# Tuning a nanobody against human spectrin beta chain, non-erythrocytic 5 (SPTBN5)

The surface in question on SPTBN5 is a group of beta strands carrying both hydrophobic and polar side chains, bordered by a serine-rich loop and a bit of helix. Both the structures and the binding outcomes below are computed, so experiments could tell a different story.

Target sequence: TPTMEGSLEFKQHLLPGGRQPSSSSWDSCRGNLQGSSLSLFLDERMAAEKVASIALLDLTGARCERLRGRHGRKHTFSLRLTSGAEILFAAPSEEQAESWWRALGSTAA

Starting nanobody (VHH): DVQLVESGGGLVQPGGSLRLSCAASGRTFSSYAVGWFRQAPGKEREFIGAISWSGGSTYYAVSEKGRFTISRDNSKNTLYLQMNSLRPEDTAVYYCAAKSGYTYELPTEYDYWGQGTLVTVSS

The predicted pose of the binder on its target:
């Protein structure tokens, strides 16, 4: 069972129901994948304390796709939730983006 | 723990503008996402828009087609909602709300709420 953590940037691409937001841009976070849940935290300290998560995403039934340099970032992947929401992520490197993609894909099935 | 107080509501004519403020206090405000909601009589609370903890991203409900602008000033612990081209349908109590998680459309996901400020749009 994959467990993973690390620095990410994320951007809300689609809202629940598949609606487009009026505007959005990238925000930094620290991601923590445990079980079928991906928690996003403001920084390493908040992640270590498990306090004040920015988001908690349920990956059950989700789809994860690798992207190639879309939306102003190079090492990107997307996560489409069963709610219809879609979040874009960017990792600091291609290797880390691949690792996240593999971990998220195996969890979402 | 954060406390929120809205201000700036009042009576405005259709087509007018109004700027709402939300003063925040308490520790860890900078780690909260903040949203604006409104509730007209007899209706559910309606999402207007939200802004990330950094101020780097804003998200607006699809029904808000460019009339409202959300911003924040973390040096003053204050959030703003600029409302333009107001219509009678915008009459509602307007609330600011904060949560430690980054999911901003559902009222049940917000942990801290202001008391609300009434906006009435009427000729």
């Amino acid at each position: 069972t994959p467990t993973m953590e690390g620095s990410l940037e994320f951007k809300q691409h689609l809202l629940p129901g598949g609606r487009q937001p009026s505007s959005s841009s990238w925000d930094s976070c620290r991601g923590n994948l445990q079980g079928s849940s991906l928690s996003l935290f403001l920084d390493e300290r908040m992640a270590a304390e498990k306090v004040a998560s920015i988001a908690l995403l349920d990956l059950t039934g989700a789809r994860c796709e690798r992207l190639r340099g879309r939306h102003g970032r190079k090492h990107t992947f997307s996560l489409r939730l069963t709610s219809g929401a879609e979040i874009l992520f960017a990792a600091p490197s291609e290797e880390q983006a691949e690792s996240w993609w593999r971990a998220l894909g195996s969890t979402a099935a | 723990d954060v406390q929120l107080v809205e201000s700036g509501g009042g009576l405005v004519q259709p087509g007018g503008s109004l700027r709402l403020s939300c003063a925040a206090s308490g520790r860890t405000f900078s780690s909260y996402a903040v949203g604006w909601f409104r509730q007209a009589p007899g209706k559910e609370r309606e999402f207007i828009g939200a802004i990330s903890w950094s101020g780097g991203s804003t998200y607006y409900a699809v029904s808000e087609k460019g009339r409202f602008t959300i911003s924040r000033d973390n040096s003053k612990n204050t959030l703003y909602l600029q409302m333009n081209s107001l219509r009678p349908e915008d009459t509602a109590v307007y609330y600011c709300a904060a949560k430690s998680g980054y999911t901003y459309e559902l009222p049940t996901e917000y942990d801290y709420w202001g008391q609300g400020t009434l906006v009435t749009v009427s000729s």

Numbering runs sequentially along each chain, with no antibody scheme. Target residues are labelled as such, and all others belong to the binder. Each round applies script-chosen changes to the incumbent, meaning the best design so far.

## Round 1: S54R/Y102F/Y104W

For the S54R/Y102F/Y104W variant, predicted binding improves greatly, and it becomes the incumbent. The starting design has no reliable pose, so there are no old contacts to compare.

In CDR3, F102 settles among target F10, Q12, L40, A55, L57 and I87, and its backbone hydrogen-bonds to target Q12. Such a greasy site plausibly prefers a ring without tyrosine's hydroxyl. W104 also touches and hydrogen-bonds to target Q12. In CDR2, R54 forms a salt bridge with target D27 and hydrogen-bonds to the backbone of target S28 and L42. The changes arrive together, so none can claim the gain alone.

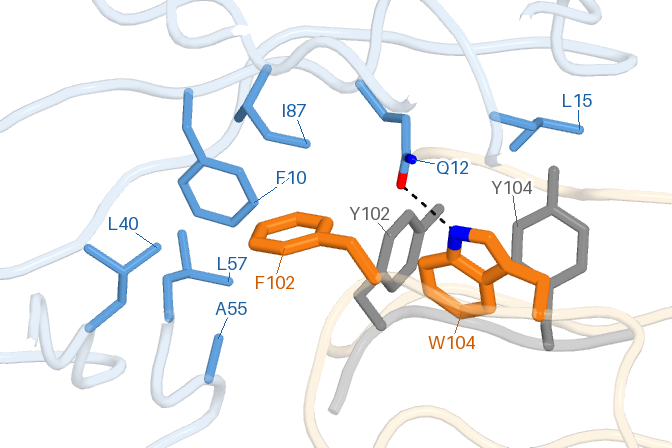
Y102F and Y104W near target F10, Q12, L40 and I87, with the old binder laid onto the new pose, old side chains in gray, new ones in orange and target residues in blue. Each close-up shows one of several predicted models, with close polar atoms joined by dashes; the discussion ignores those that don't recur across predictions.

## Round 2: V34M/A50G/S100V

Introduce V34M/A50G/S100V and you get no real shift in predicted binding, so the incumbent stays. Positions 34 and 50 make no lasting target contact before or after, and V100 rests against target I54 just as serine does. Elsewhere, G56 gains a backbone-to-backbone hydrogen bond with target S25, while W104 loses its bond to target Q12.

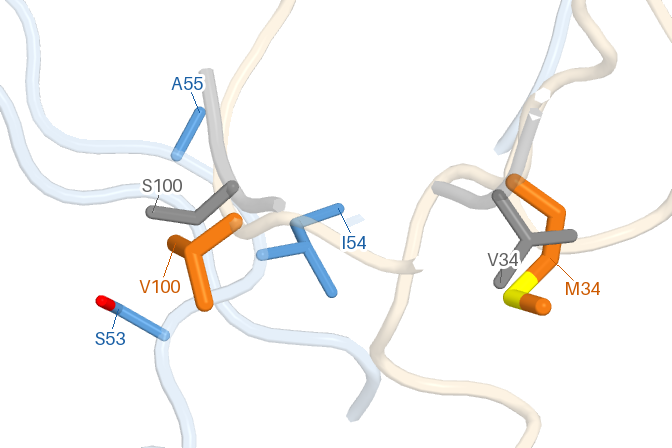
S100V and V34M, with target S53, I54 and A55.

## Round 3: S52M

According to the prediction, S52M makes the binder slightly worse at holding the target, and it is dropped. S52 has no consistent contact, whereas methionine grazes target F10 and I54. Neighbouring W53 loses its packing on those same residues, which suggests that the longer side chain gets in its way. New hydrogen bonds elsewhere in CDR2 apparently do not compensate.

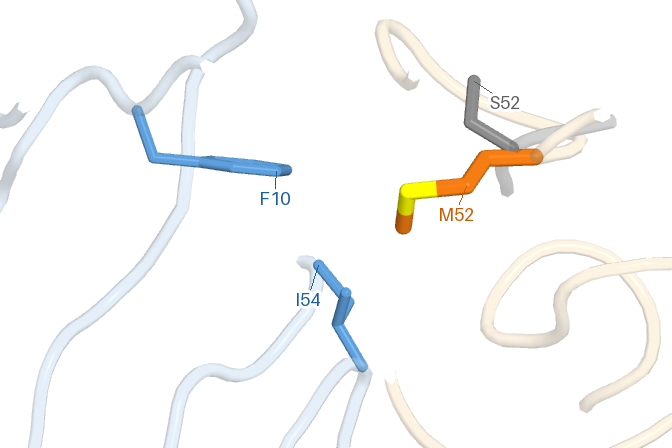
S52M beside target F10 and I54.

## Round 4: V34M/A50G/S52T/S100T

For the V34M/A50G/S52T/S100T variant, binding is predicted to improve, and all four changes carry forward. T100 keeps serine's contact with target I54 and the other three stay off the target, so the contacts do not explain the gain. Round 2 also has V34M/A50G, which points toward one or both threonines, perhaps because their branched, polar side chains steady the loops.

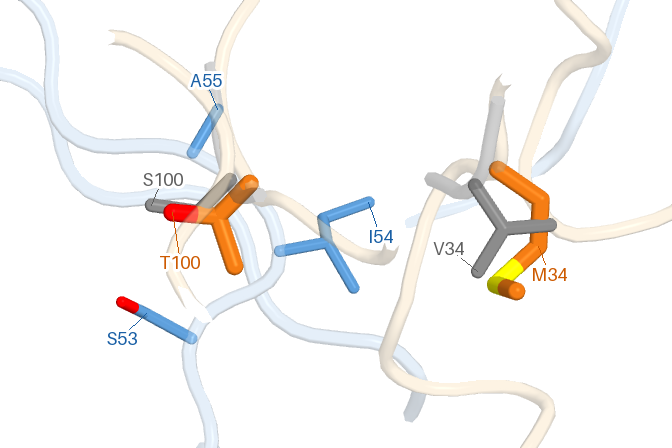
S100T and V34M, with target S53, I54 and A55.

## Round 5: R27F/S30R

Make the changes R27F/S30R and modelled binding hardly moves, so neither is kept. Position 27 gives up a faint contact with target A52, which S31 now packs against and hydrogen-bonds to. R30 lies against target L42, which serine only brushes, but it also approaches the positive target R45. That repulsion may offset the added packing.

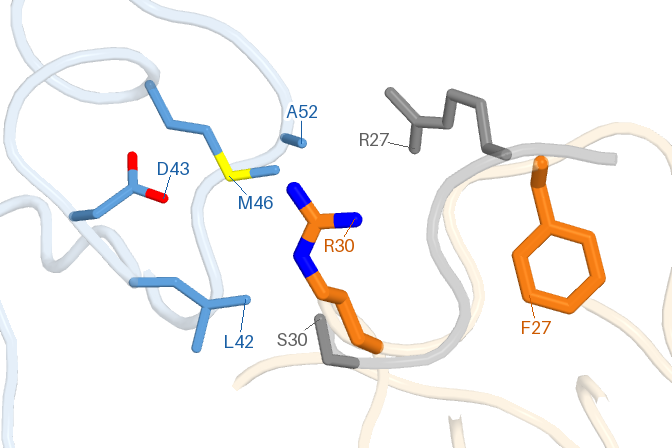
S30R and R27F, with target L42, D43, M46 and A52.

## Round 6: T52S/G101D

The prediction has T52S/G101D making the binder far worse at holding the target, and the incumbent stands. G101 shares a backbone-to-backbone hydrogen bond with target I54, while D101 loses it and scarcely reaches that residue.

Position 52 touches nothing on the target either way and merely returns to serine, so G101D is the likelier cause, though it is not tested alone. Glycine permits close approaches and backbone angles that other residues find difficult.

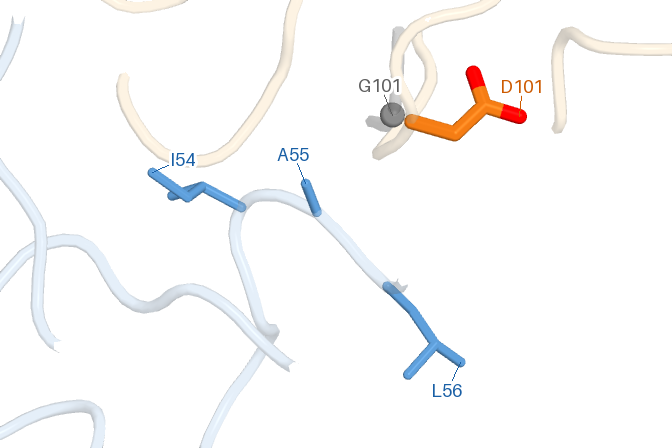
G101D beside target I54, A55 and L56.

## Round 7: E64V/T108S

For the E64V/T108S variant, predicted binding is essentially unchanged, and the pair is set aside. Neither framework position 64 nor CDR3 position 108 engages the target in either form. Packing shifts elsewhere, appearing at target A52 and L42 and disappearing at target S22 and P16.

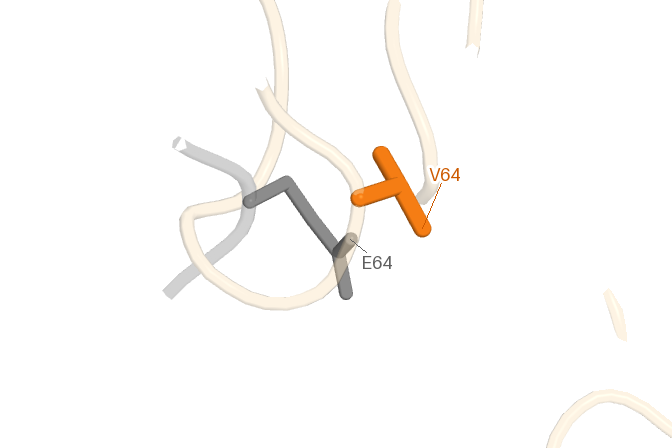
E64V, with no target residue close enough to draw.

## Round 8: F102I

Introduce F102I and what you get is a steep decline in predicted binding, so phenylalanine stays. Its ring nestles among target F10, L40, A55, L57 and I87, but with isoleucine the binder can no longer be placed reliably. This single change shows that hydrophobicity alone is not enough in the model. The site probably needs the reach and flat face of the ring.

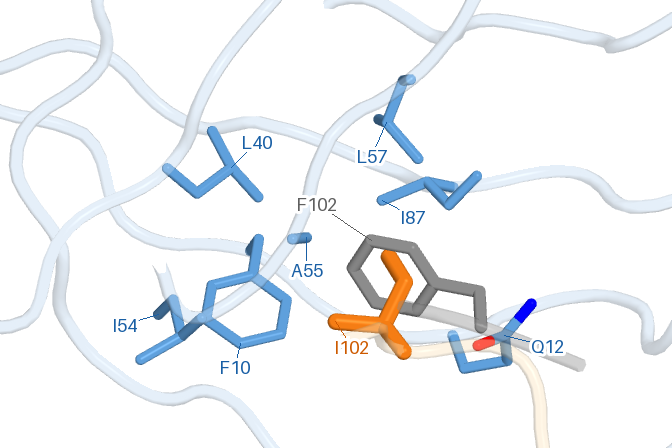
F102I among target F10, Q12, L40, I54, A55, L57 and I87.

## Round 9: T28I/S30R

By the prediction, T28I/S30R leaves the binder no better or worse at holding the target, and it is not adopted. Position 28 trades packing on target M46 for target A52. R30 leans on target L42 and forms a salt bridge with target D43, but again sits near target R45. Meanwhile T58 loses its hydrogen bonds to target S23, a reminder to weigh a new salt bridge against the whole interface.

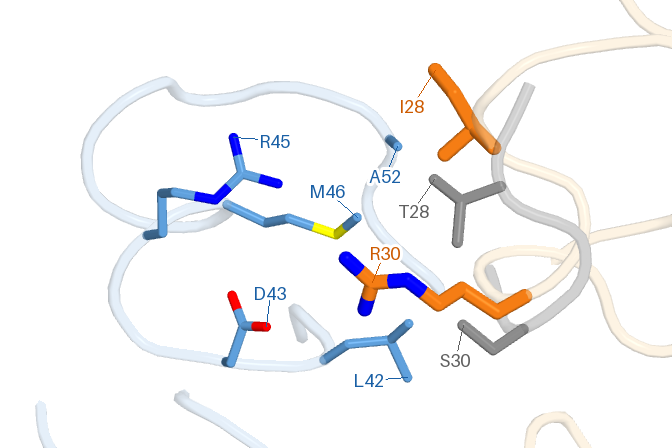
S30R and T28I, with target L42, D43, R45, M46 and A52.

## Round 10: T52A/T103S

For the T52A/T103S variant, computed binding improves slightly, making it the new incumbent. Position 52 remains out of contact, and S103 only skims target P16 where threonine packs against it. The contacts offer no clear reason for the gain, but position 52 evidently does not require threonine.

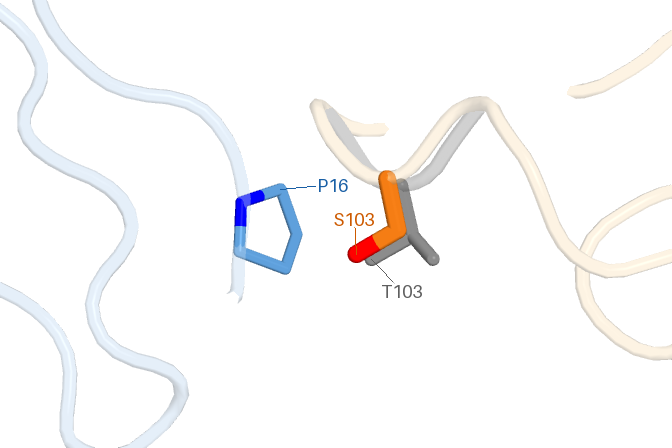
T103S beside target P16.

## Round 11: S30R/M34V

Put in S30R/M34V and you get about the same predicted binding, so the incumbent holds. R30 again firms up the contact with target L42 while coming near target R45, and S31 gains a hydrogen bond to the backbone of target A52. Position 34 stays off the target with either side chain.

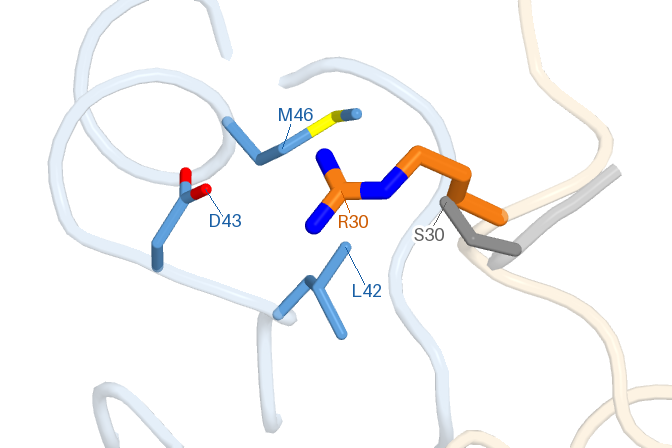
S30R with target L42, D43 and M46.

## Round 12: S57T/E64V

According to the prediction, S57T/E64V makes the binder much worse at holding the target, and it is discarded. In the incumbent, S57 sits against target S24 and hydrogen-bonds to the backbone of target S25, while E64 has no stable contact. The variant yields no dependable pose, so there are no new contacts to explain the drop.

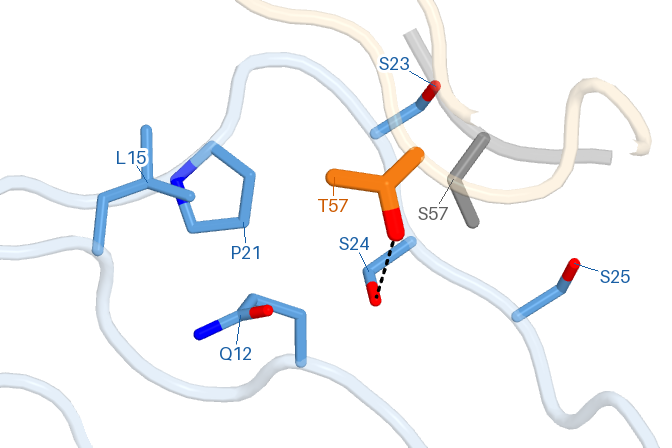
S57T with target Q12, L15, P21, S23, S24 and S25.

## Round 13: S30R

For S30R alone, binding is expected to improve slightly, and the change is carried forward. A glancing touch on target L42 becomes proper packing, and S31 gains its hydrogen bond to the backbone of target A52. Unlike in rounds 5, 9 and 11, no close approach to target R45 appears. That may account for the small gain, although those rounds also carry other changes.

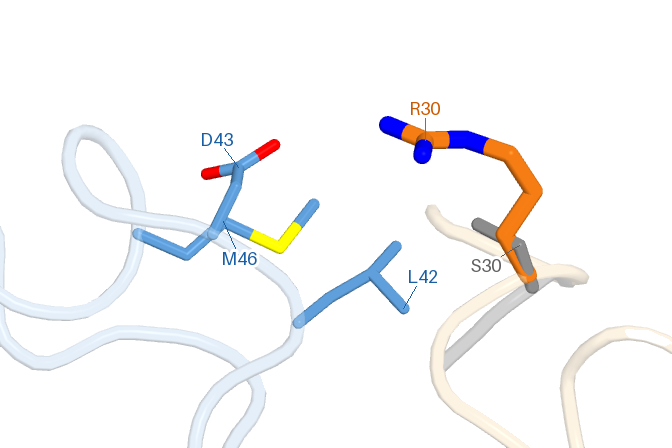
S30R alongside target L42, D43 and M46.

## Round 14: S57T/E64V

Introduce S57T/E64V on this incumbent and you get no appreciable shift in modelled binding, so it is not kept. T57 packs against target P21 as well as S24, and its hydrogen bond moves from the backbone of target S25 to target S24. G56 and T58 gain bonds to the same loop, while Y59 and V62 lose packing. Position 64 remains uninvolved.

Only R30 separates this variant from that of round 12, so the earlier collapse is weak evidence against either change in itself.

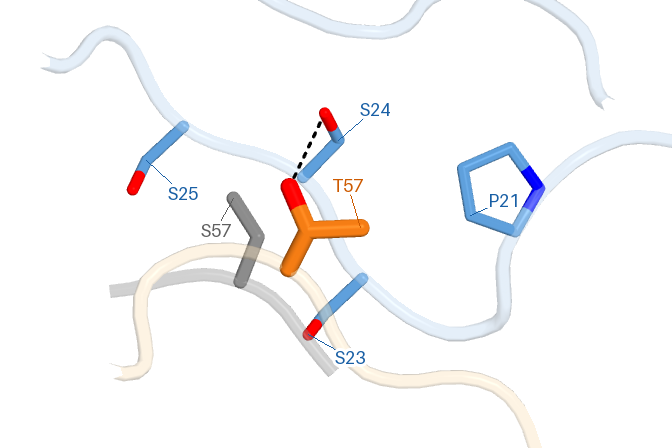
S57T with target P21, S23, S24 and S25.

## Round 15: R27F

The prediction finds the R27F binder no better or worse at holding the target, so arginine remains. Neither side chain makes a persistent contact. T58 gains hydrogen bonds to target S22 and S23, while T28 slips off target A52 and Y59 off target P21.

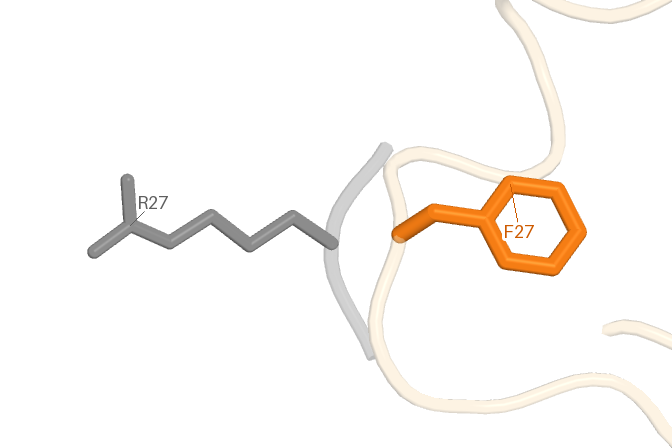
R27F, with no target residue near enough to show.

## Round 16: R27F/S57T/S103N

For the R27F/S57T/S103N variant, predicted binding stays level, and the incumbent is retained. F27 is off the target, T57 repeats its round 14 contacts, and N103 meets target P16 more fully than serine does. R30 gains a salt bridge with target D43, but R54 loses its bond to the backbone of target L42, and T28 and Y59 lose packing. The gains and losses may simply cancel.

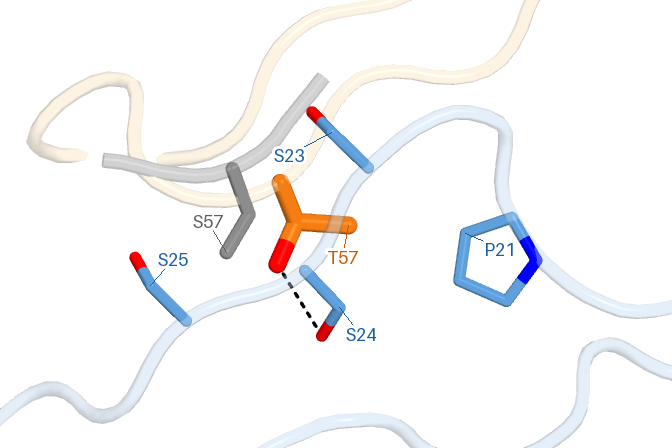
S57T beside target P21, S23, S24 and S25.

## Round 17: M34V/E64V

Introduce M34V/E64V and computed binding stays about where it is, so neither change is taken up. Both positions lack stable target contacts before and after. Elsewhere, R30 pairs with target D43 and T58 gains backbone hydrogen bonds, while S57 and V62 lose packing on target S24 and R19 respectively.

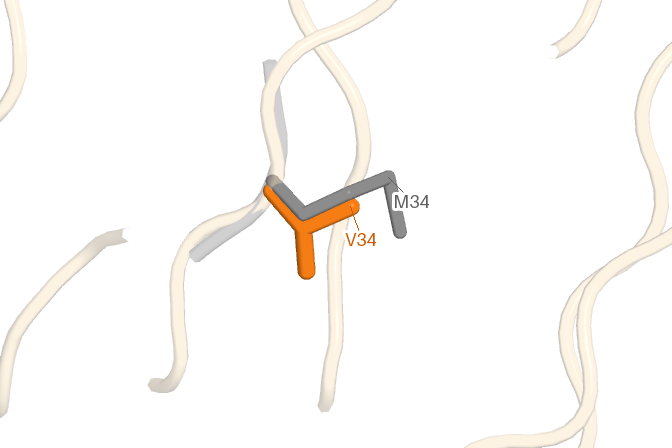
M34V, with no target residue within drawing range.

## The resulting design

The best design is the one from round 13, which carries S30R/V34M/A50G/S52A/S54R/S100T/Y102F/T103S/Y104W. It is predicted to bind far better than the start, with a confidently modelled interface.

Final sequence: DVQLVESGGGLVQPGGSLRLSCAASGRTFRSYAMGWFRQAPGKEREFIGGIAWRGGSTYYAVSEKGRFTISRDNSKNTLYLQMNSLRPEDTAVYYCAAKTGFSWELPTEYDYWGQGTLVTVSS

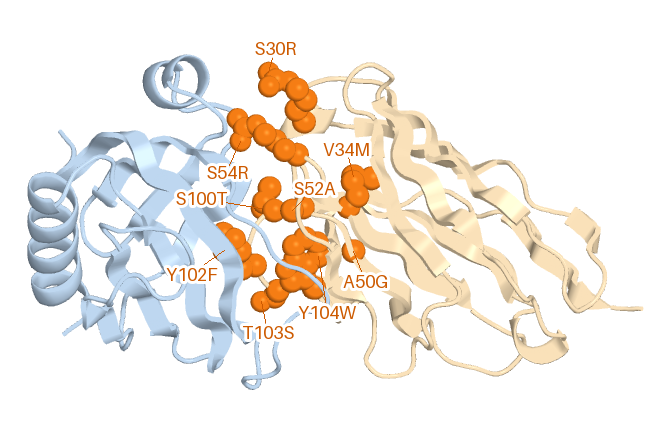
The whole final complex, with the target in pale blue, the binder in pale orange and side chains that differ from the start as orange spheres.

## What this target wants from a binder

The predictions most clearly favor phenylalanine at 102, seated among target F10, L40, A55, L57 and I87. Beside it they appear to favor glycine at 101, pairing with the backbone of target I54. T100 packs on target I54, W104 hydrogen-bonds to target Q12, and E105 forms a salt bridge with target R19, though none of these is tested alone.

In CDR2, the favored design puts aromatic W53 on target F10 and I54, and positive R54 against target D27. Residues 56 to 60 follow the serine-rich loop, largely through hydrogen bonds. In CDR1, arginine at 30 adds a little by packing on target L42, apparently only when it stays clear of target R45.

The predictions argue against isoleucine at 102, probably against aspartate at 101, and mildly against a long side chain at 52, where small residues fit. Changes at 27, 34, 64 and 108, which have little or no target contact, show no predicted benefit of their own.